Sequence edits to a minibinder against Asp3

The target is accessory secretory protein Asp3 from Lactococcus, possibly a single domain of it.

Target sequence: MNFEVKWTPEMMEYYKHGSTVEHLEGKQVVFFKNNMLSPGATLAKWISNPNYQGGRGFMQLPLLEKGKRYQVKLQAKASPKPEPLLKITFYNRVEEVIGIQIISKGKGHFTYPMRAYAYAIELLNHGIQELFFQSIVIASDSR

Starting binder sequence: QNTLDLNRLSKRHFEELMRLFMEFVGSPGFQPPEGFAEFRSSRSFRRFFRRFKRLARRFGLDEDEARQILIVLLNQHQQ

Predicted starting complex, target first:
Amino acid sequence: MNFEVKWTPEMMEYYKHGSTVEHLEGKQVVFFKNNMLSPGATLAKWISNPNYQGGRGFMQLPLLEKGKRYQVKLQAKASPKPEPLLKITFYNRVEEVIGIQIISKGKGHFTYPMRAYAYAIELLNHGIQELFFQSIVIASDSR
Amino acid sequence: QNTLDLNRLSKRHFEELMRLFMEFVGSPGFQPPEGFAEFRSSRSFRRFFRRFKRLARRFGLDEDEARQILIVLLNQHQQ
């Protein structure tokens, strides 16, 4: 499996206050700019909750197999560095957090927990002013 | 490795780091960090972060891991 998570124009969960957001190159790249972000602010969030009504975000993340390992890669350029952290949060069926993975430097891996029902991915501000975002790639770990 | 699994940090160790963090953000005169690539270094923040790093090191966490945990705590505080 190889899935590209995109920041689409319909996306509702991103940091809006004081932000410039432009969809470039036929909507393949998103330019995000905000010079006033606090460290830790969520720049963008994708969720996999299939039971969410009226939301478009739950269609933005792939279905994952319980117990399976995945590689994740942030395809983006940040200015200044370092790049945003990826925070991956796993939830059980009653929406309780059962795990959190933090990926730094844009590349890492995770195992989808056996008890997970849903998950979310957030880009956390680590000190950027500008971001050229292309995708987050989630791929099966063949190892 | 670029991956930090917060569930593998002992509950007691995470609670001690959280307690120190909550003391800092609850102190009189606390100001949220400004929007730069790094935290804006106030005297109070530098004193806090030195203590936070020292505590994290006692729990086997390096400075990068301590910084990542602090970013997550700031994220949760802003929610």

None of these binders has been made or assayed, and every structure and outcome here is a computed prediction.

The first variant applies L4W/E34M/G35S to the starting binder, and predicted binding is about unchanged. In the binder's short strand, Trp4 keeps the backbone hydrogen bond that Leu4 makes with target Ile102, while also resting against that residue and bonding to target Gln101. Binder loop positions 34 and 35, previously marginal, now reach target Ser38 and Met36. Hydrogen bonds from binder Asp5, Asn7 and Pro33 disappear, so gains and losses may cancel. The starting binder remains the parent sequence, the best design so far and the basis for the next edits.

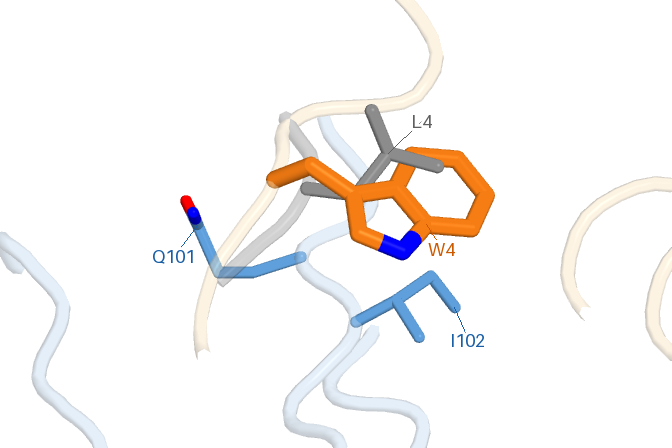
L4W beside target Gln101 and Ile102, with the old side chain in gray, the new one in orange and target residues in blue. Throughout, dashed lines are the polar contacts of just the one model drawn; the description keeps to bonds found in a majority of the models.

N75R, in the binder's fourth helix, is expected to reduce affinity sharply. Asn75 hydrogen bonds to the backbone of target Gly40 and to target Thr42 and Lys87, and lies against target Leu124. With arginine, the binder cannot be placed reliably. The longer side chain probably does not fit this polar site, and its positive charge may be unwelcome near the lysine.

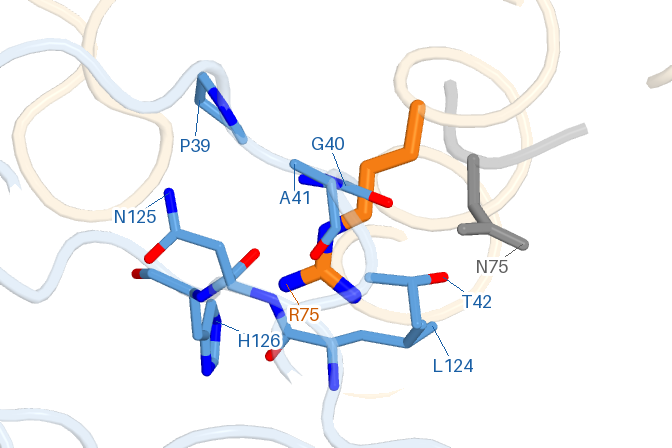
N75R laid onto the parent's pose, among target residues including Gly40, Thr42 and Leu124.

R67K is predicted to be harmless, though it brings no gain and is not kept. Binder Arg67, also in the fourth helix, only grazes target His126, and lysine makes no consistent contact. The edit preserves the charge and seems to give up little.

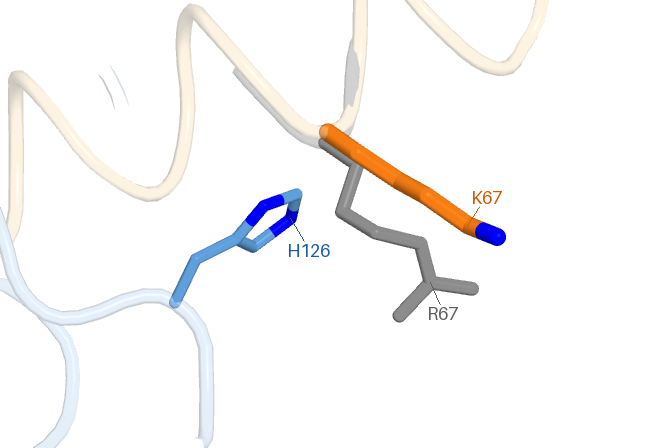
R67K near target His126.

G35E/A37E/Q68I comes out level with the parent sequence in the prediction. Binder Gln68 sits against target Leu85 and Ile102, and isoleucine keeps both while extending to target Ser104. Binder Glu35 only brushes target Asn35 and Leu37, and position 37 in the second helix stays off the interface. A nonpolar residue at 68 is a reasonable match for its neighbors, but the set shows no net benefit and is dropped.

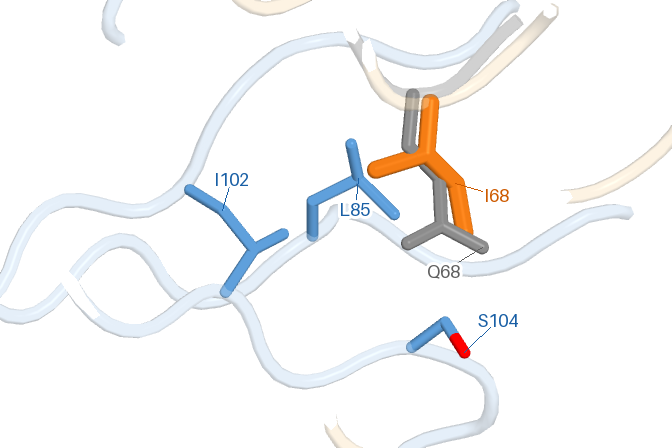
Q68I with target Leu85, Ile102 and Ser104.

With L6R/A37G/R67N, predicted binding is reduced. Binder Leu6, just past the strand, shares a backbone hydrogen bond with target Ile100 and nestles against it and target Ile102. Arg6 holds none of these contacts, and binder Asn2 also loses its hydrogen bonds to target Ser104. Binder positions 37 and 67 make little or no contact before or after. A charge placed at a hydrophobic patch is the likeliest cause, although the edit is not isolated.

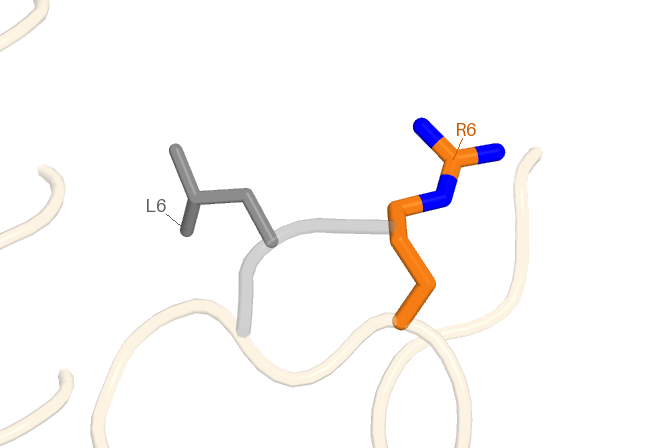
L6R, with the old binder laid onto the new pose and no target residue near enough to draw.

N75H is inferior to the parent sequence by the score. Histidine retains the asparagine's hydrogen bonds to target Gly40, Thr42 and Lys87, along with its contact with target Leu124. Binder Asp5 loses its bond to target Gln101, but the first variant loses that too at no net cost. The contacts do not clearly explain the decline; perhaps the ring is a less comfortable fit than the smaller amide.

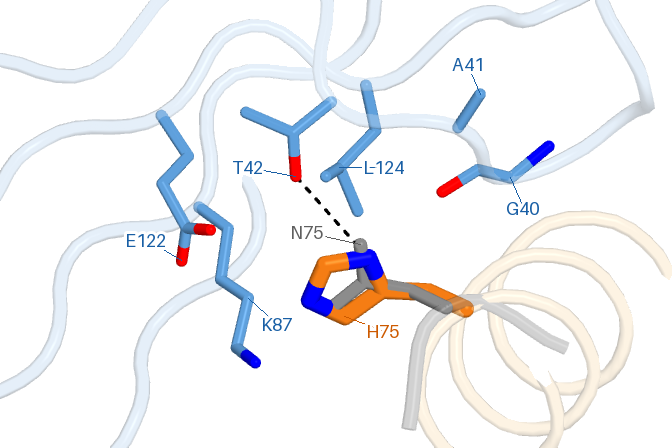
N75H among target residues including Gly40, Thr42, Lys87 and Leu124.

N75F is predicted to be very harmful, leaving no dependable model of the complex. The phenylalanine side chain is bulky and cannot replace the hydrogen bonds of binder Asn75. All three replacements so far are larger than asparagine, and histidine, which keeps the bonds, does the least damage. This suggests that both size and hydrogen bonding matter here.

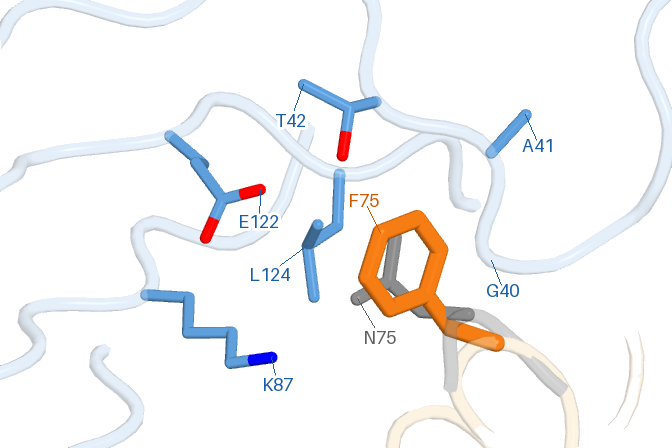
N75F with nearby target residues, including Gly40, Thr42, Lys87 and Glu122.

Q1D/Q68I/Q76M is expected to enhance affinity, and it becomes the parent sequence. Where binder Gln1 only skims target His109, Asp1 hydrogen bonds to it and lies against target Gly108. Binder Asn2 adds a backbone bond to target Lys107. Ile68 again gains target Ser104, while Met76, like the glutamine before it, scarcely reaches target Ile100. Since Q68I was earlier part of a neutral set, a better anchored N-terminus is a plausible explanation, but no single edit can be credited.

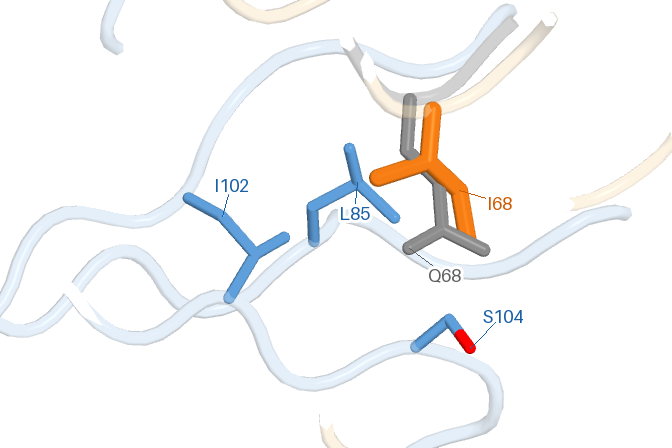
Q68I alongside target Leu85, Ile102 and Ser104.

L6I/E34S/I68Y leaves predicted binding about where it is in the new parent sequence. Binder Ile6 reproduces the leucine's contacts with target Ile100 and Ile102. Tyr68 trades target Ile102 for His126 and hydrogen bonds to target Ser104. Against that, Ser34 draws back from target Met36, and binder Leu74 loses target Pro39. There appears to be room for a ring at 68, but the edits are not carried forward.

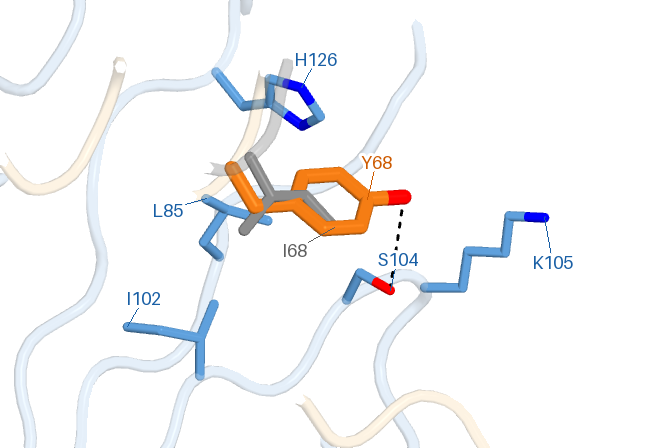
I68Y with target Leu85, Ile102, Ser104, Lys105 and His126.

L6M alone ties with the parent sequence by the score and is set aside. Methionine keeps the backbone bond to target Ile100 and covers the same two target isoleucines as leucine. Position 6 seems to need a hydrophobic side chain of about this size more than any exact shape.

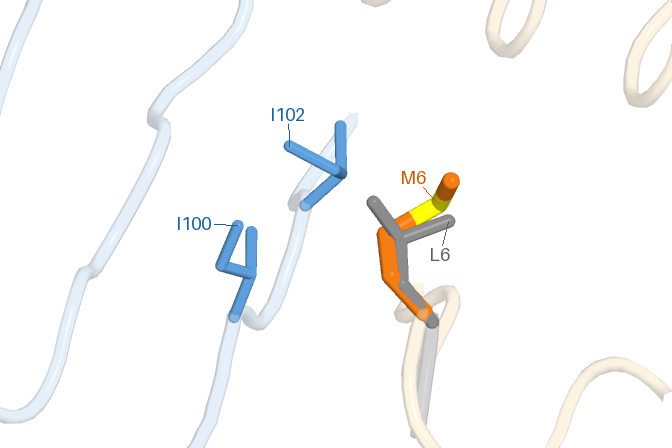
L6M next to target Ile100 and Ile102.

D5E/E34A/I68F is expected to have little effect on affinity. In the strand, Glu5 leans on target Gln101 just as Asp5 does, while Ala34 loosens the loop's contact with target Met36. Phe68, like tyrosine, exchanges target Ile102 for His126. Binder Leu4 now rests on target Ile102 and binder Arg67 bonds to target His126, yet these additions yield no overall advantage, and the parent sequence stands.

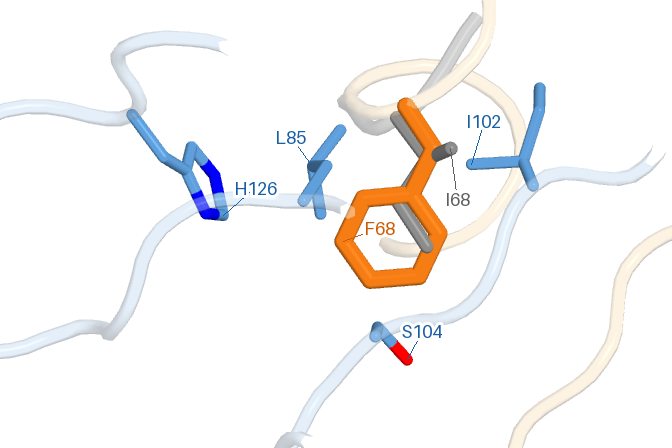
I68F with target Leu85, Ile102, Ser104 and His126.

I71T comes out ahead in the prediction and is carried forward. Binder Ile71, in the fourth helix, lies against target Leu85, Leu124 and His126. Threonine gives up Leu124, keeps the other two and adds a hydrogen bond to His126; nearby, binder Ile68 loses target Ile102. The gain belongs to this edit alone. A likely reason is that threonine suits a mixed surface, offering a methyl group to the leucine and a hydroxyl to the histidine.

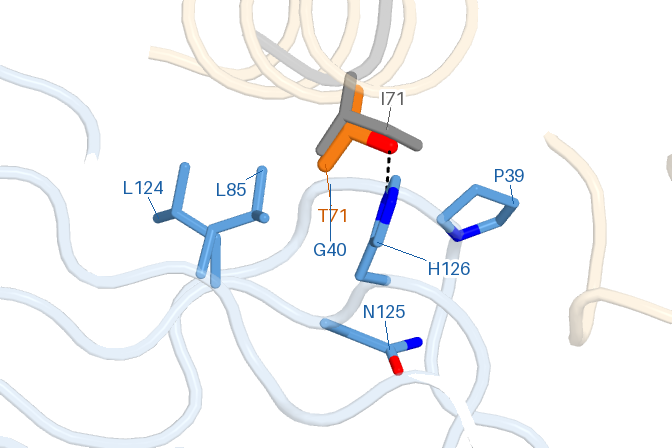
I71T among target residues including Leu85, Leu124 and His126.

M22E/R40K/K53R is predicted to be neutral relative to the parent sequence, which now includes Thr71. The edits fall in the binder's first, second and third helices, and none of the old or new residues holds a lasting contact with the target. They appear tolerated but are not adopted.

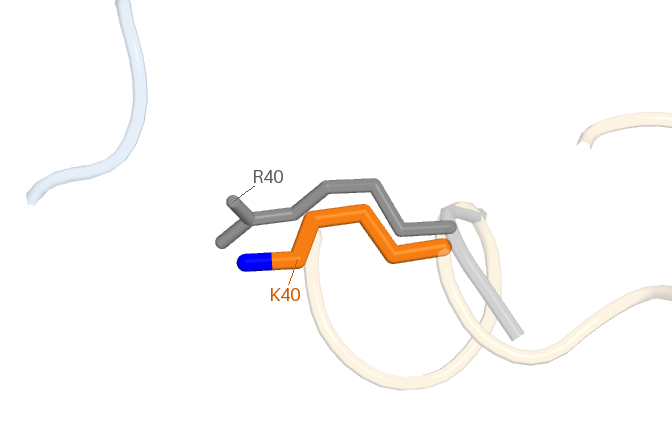
R40K, with no target residue close enough to be shown.

L4N/L6V/L74R falls far behind in the prediction, and the binder has no trustworthy placement. In the parent sequence, Leu4 pairs its backbone with target Ile102, Leu6 covers target Ile100 and Ile102, and Leu74 in the fourth helix meets target Pro39. The edits make these leucines polar, smaller and charged, respectively. Losing hydrophobic surface in two regions at once may be responsible, but the share of each edit is unknown.

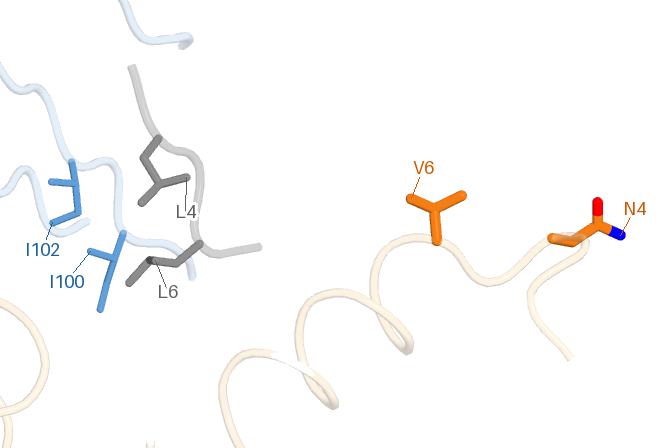
L6V and L4N laid onto the parent's pose, beside target Ile100 and Ile102.

For F36M/I68S/L74F, predicted binding is essentially unchanged, and the parent sequence stays. Phe36, in the binder's second helix, spans target Pro39, Asn125, His126 and Gly127, whereas methionine reaches only Pro39 and Gly127. Ser68 keeps target Leu85 but loses Ser104, Phe74 takes over the contact with target Pro39, and binder Asp5 gains a hydrogen bond to target Gln101. Position 68 looks permissive, since even a small polar residue is accommodated in this combination.

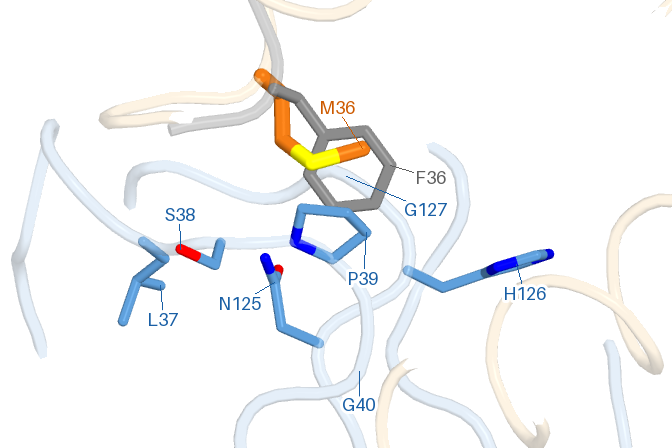
F36M with target residues including Pro39, Asn125, His126 and Gly127.

D1E/T3S/T71S is expected to reduce affinity. Glu1 loses the aspartate's hold on target Gly108 and His109, and binder Asn2 loses its backbone bond to target Lys107. Ser3 keeps the bond to the backbone of target His109 but none of the threonine's other contacts with that residue or target Gln101. Ser71 still bonds to target His126 but no longer fits snugly against it or target Leu85. Each edit adds or removes just one carbon, which suggests a close fit at one or more of these sites.

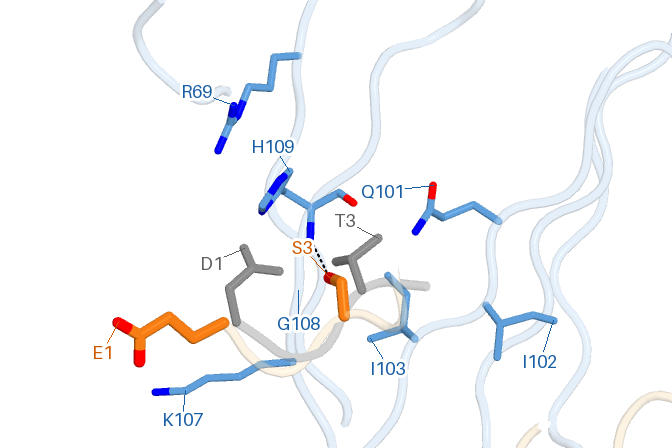
T3S and D1E near target residues including Gln101, Lys107, Gly108 and His109.

By the score, I68A/V72A/N75P is greatly inferior, and no bound arrangement is modelled with confidence. The alanines shorten side chains that meet target Leu85, Ser104 and Ile102. Proline removes the hydrogen-bonding amide of binder Asn75 and probably distorts the fourth helix. Earlier results at 75 make that edit the main suspect, though the alanines may contribute.

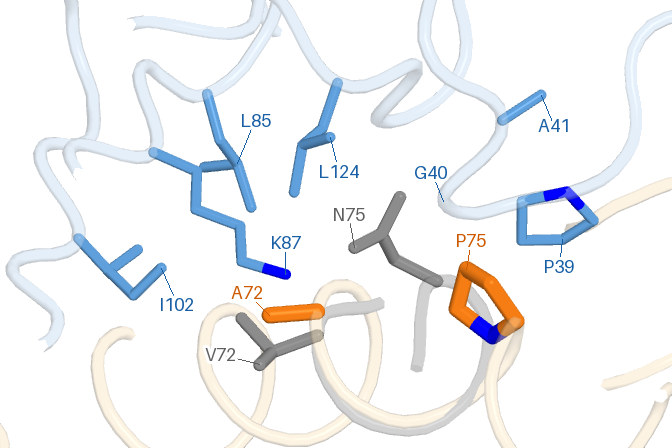
N75P and V72A with target residues including Gly40, Lys87, Ile102 and Leu124.

L6K/I68L/V72I is predicted to be strongly harmful, and the binder shifts on the target. Lys6 leaves target Ile100 and Ile102, and binder Asn2 loses contacts with target Ser104 and Lys105. Ile72 only brushes the target Ile102 that valine sits against, while Leu68 keeps target Leu85 and Ser104 and adds His126. The resemblance to the variant containing L6R suggests that a positive charge at 6 loosens the N-terminal segment, although both cases include other edits.

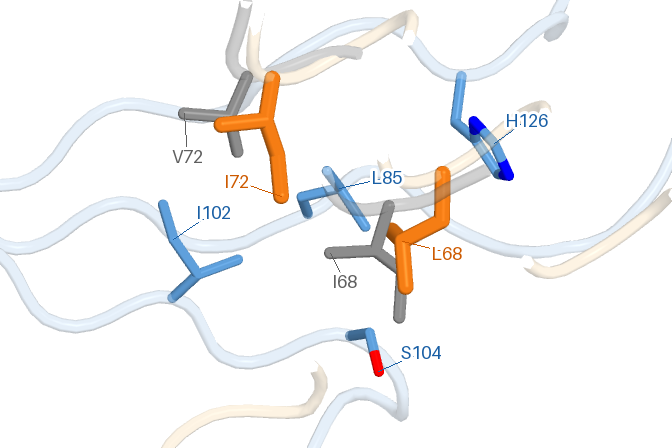
I68L and V72I with target Leu85, Ile102, Ser104 and His126.

F52L comes out behind the parent sequence in the prediction. Neither residue at this position in the binder's third helix engages the target consistently, so interface contacts do not explain the result. Phenylalanine may help support the binder's own fold.

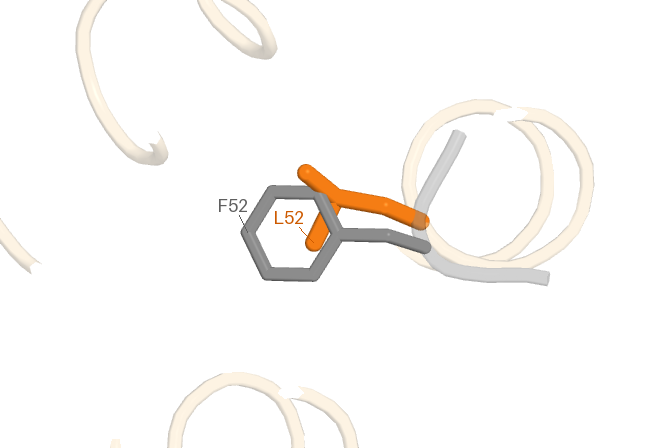
F52L, with no target residue within drawing range.

The best design overall carries Q1D/Q68I/I71T/Q76M. Its predicted binding is greatly improved over the starting binder, and its interface is modelled with confidence.

Final binder sequence: DNTLDLNRLSKRHFEELMRLFMEFVGSPGFQPPEGFAEFRSSRSFRRFFRRFKRLARRFGLDEDEARIILTVLLNMHQQ

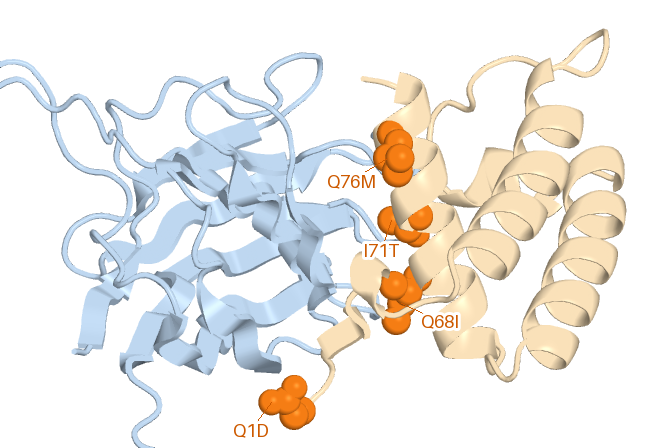
The final complex, with the target in pale blue, the binder in pale orange and the side chains that differ from the start as orange spheres.

The predictions favor a binder whose N-terminal segment runs along the target from Ile100 to His109, with backbone hydrogen bonds from binder positions 2 and 4. Asp1 and Thr3 supply short polar side chains for target His109. Binder position 6 does best with a medium-sized hydrophobic residue over target Ile100 and Ile102, whether leucine, methionine or apparently isoleucine.

In the fourth helix, the clearest preferences are Asn75, bonding to target Gly40, Thr42 and Lys87, and Thr71, which touches target Leu85 and bonds to target His126. Binder Val72 covers target Ile102, and the nonpolar binder residues Pro33, Phe36, Phe39 and Leu74 gather around target Pro39. Binder positions 34 and 68 accept varied side chains.

The predictions argue against larger residues at binder position 75 and against swapping Phe52 for leucine, even though it lies off the interface. Less certainly, because the evidence comes from combined edits, they disfavor a positive charge at 6, proline in the fourth helix, replacing the leucines at 4, 6 and 74 together with polar or smaller residues, and changing side-chain size together at Asp1, Thr3 and Thr71.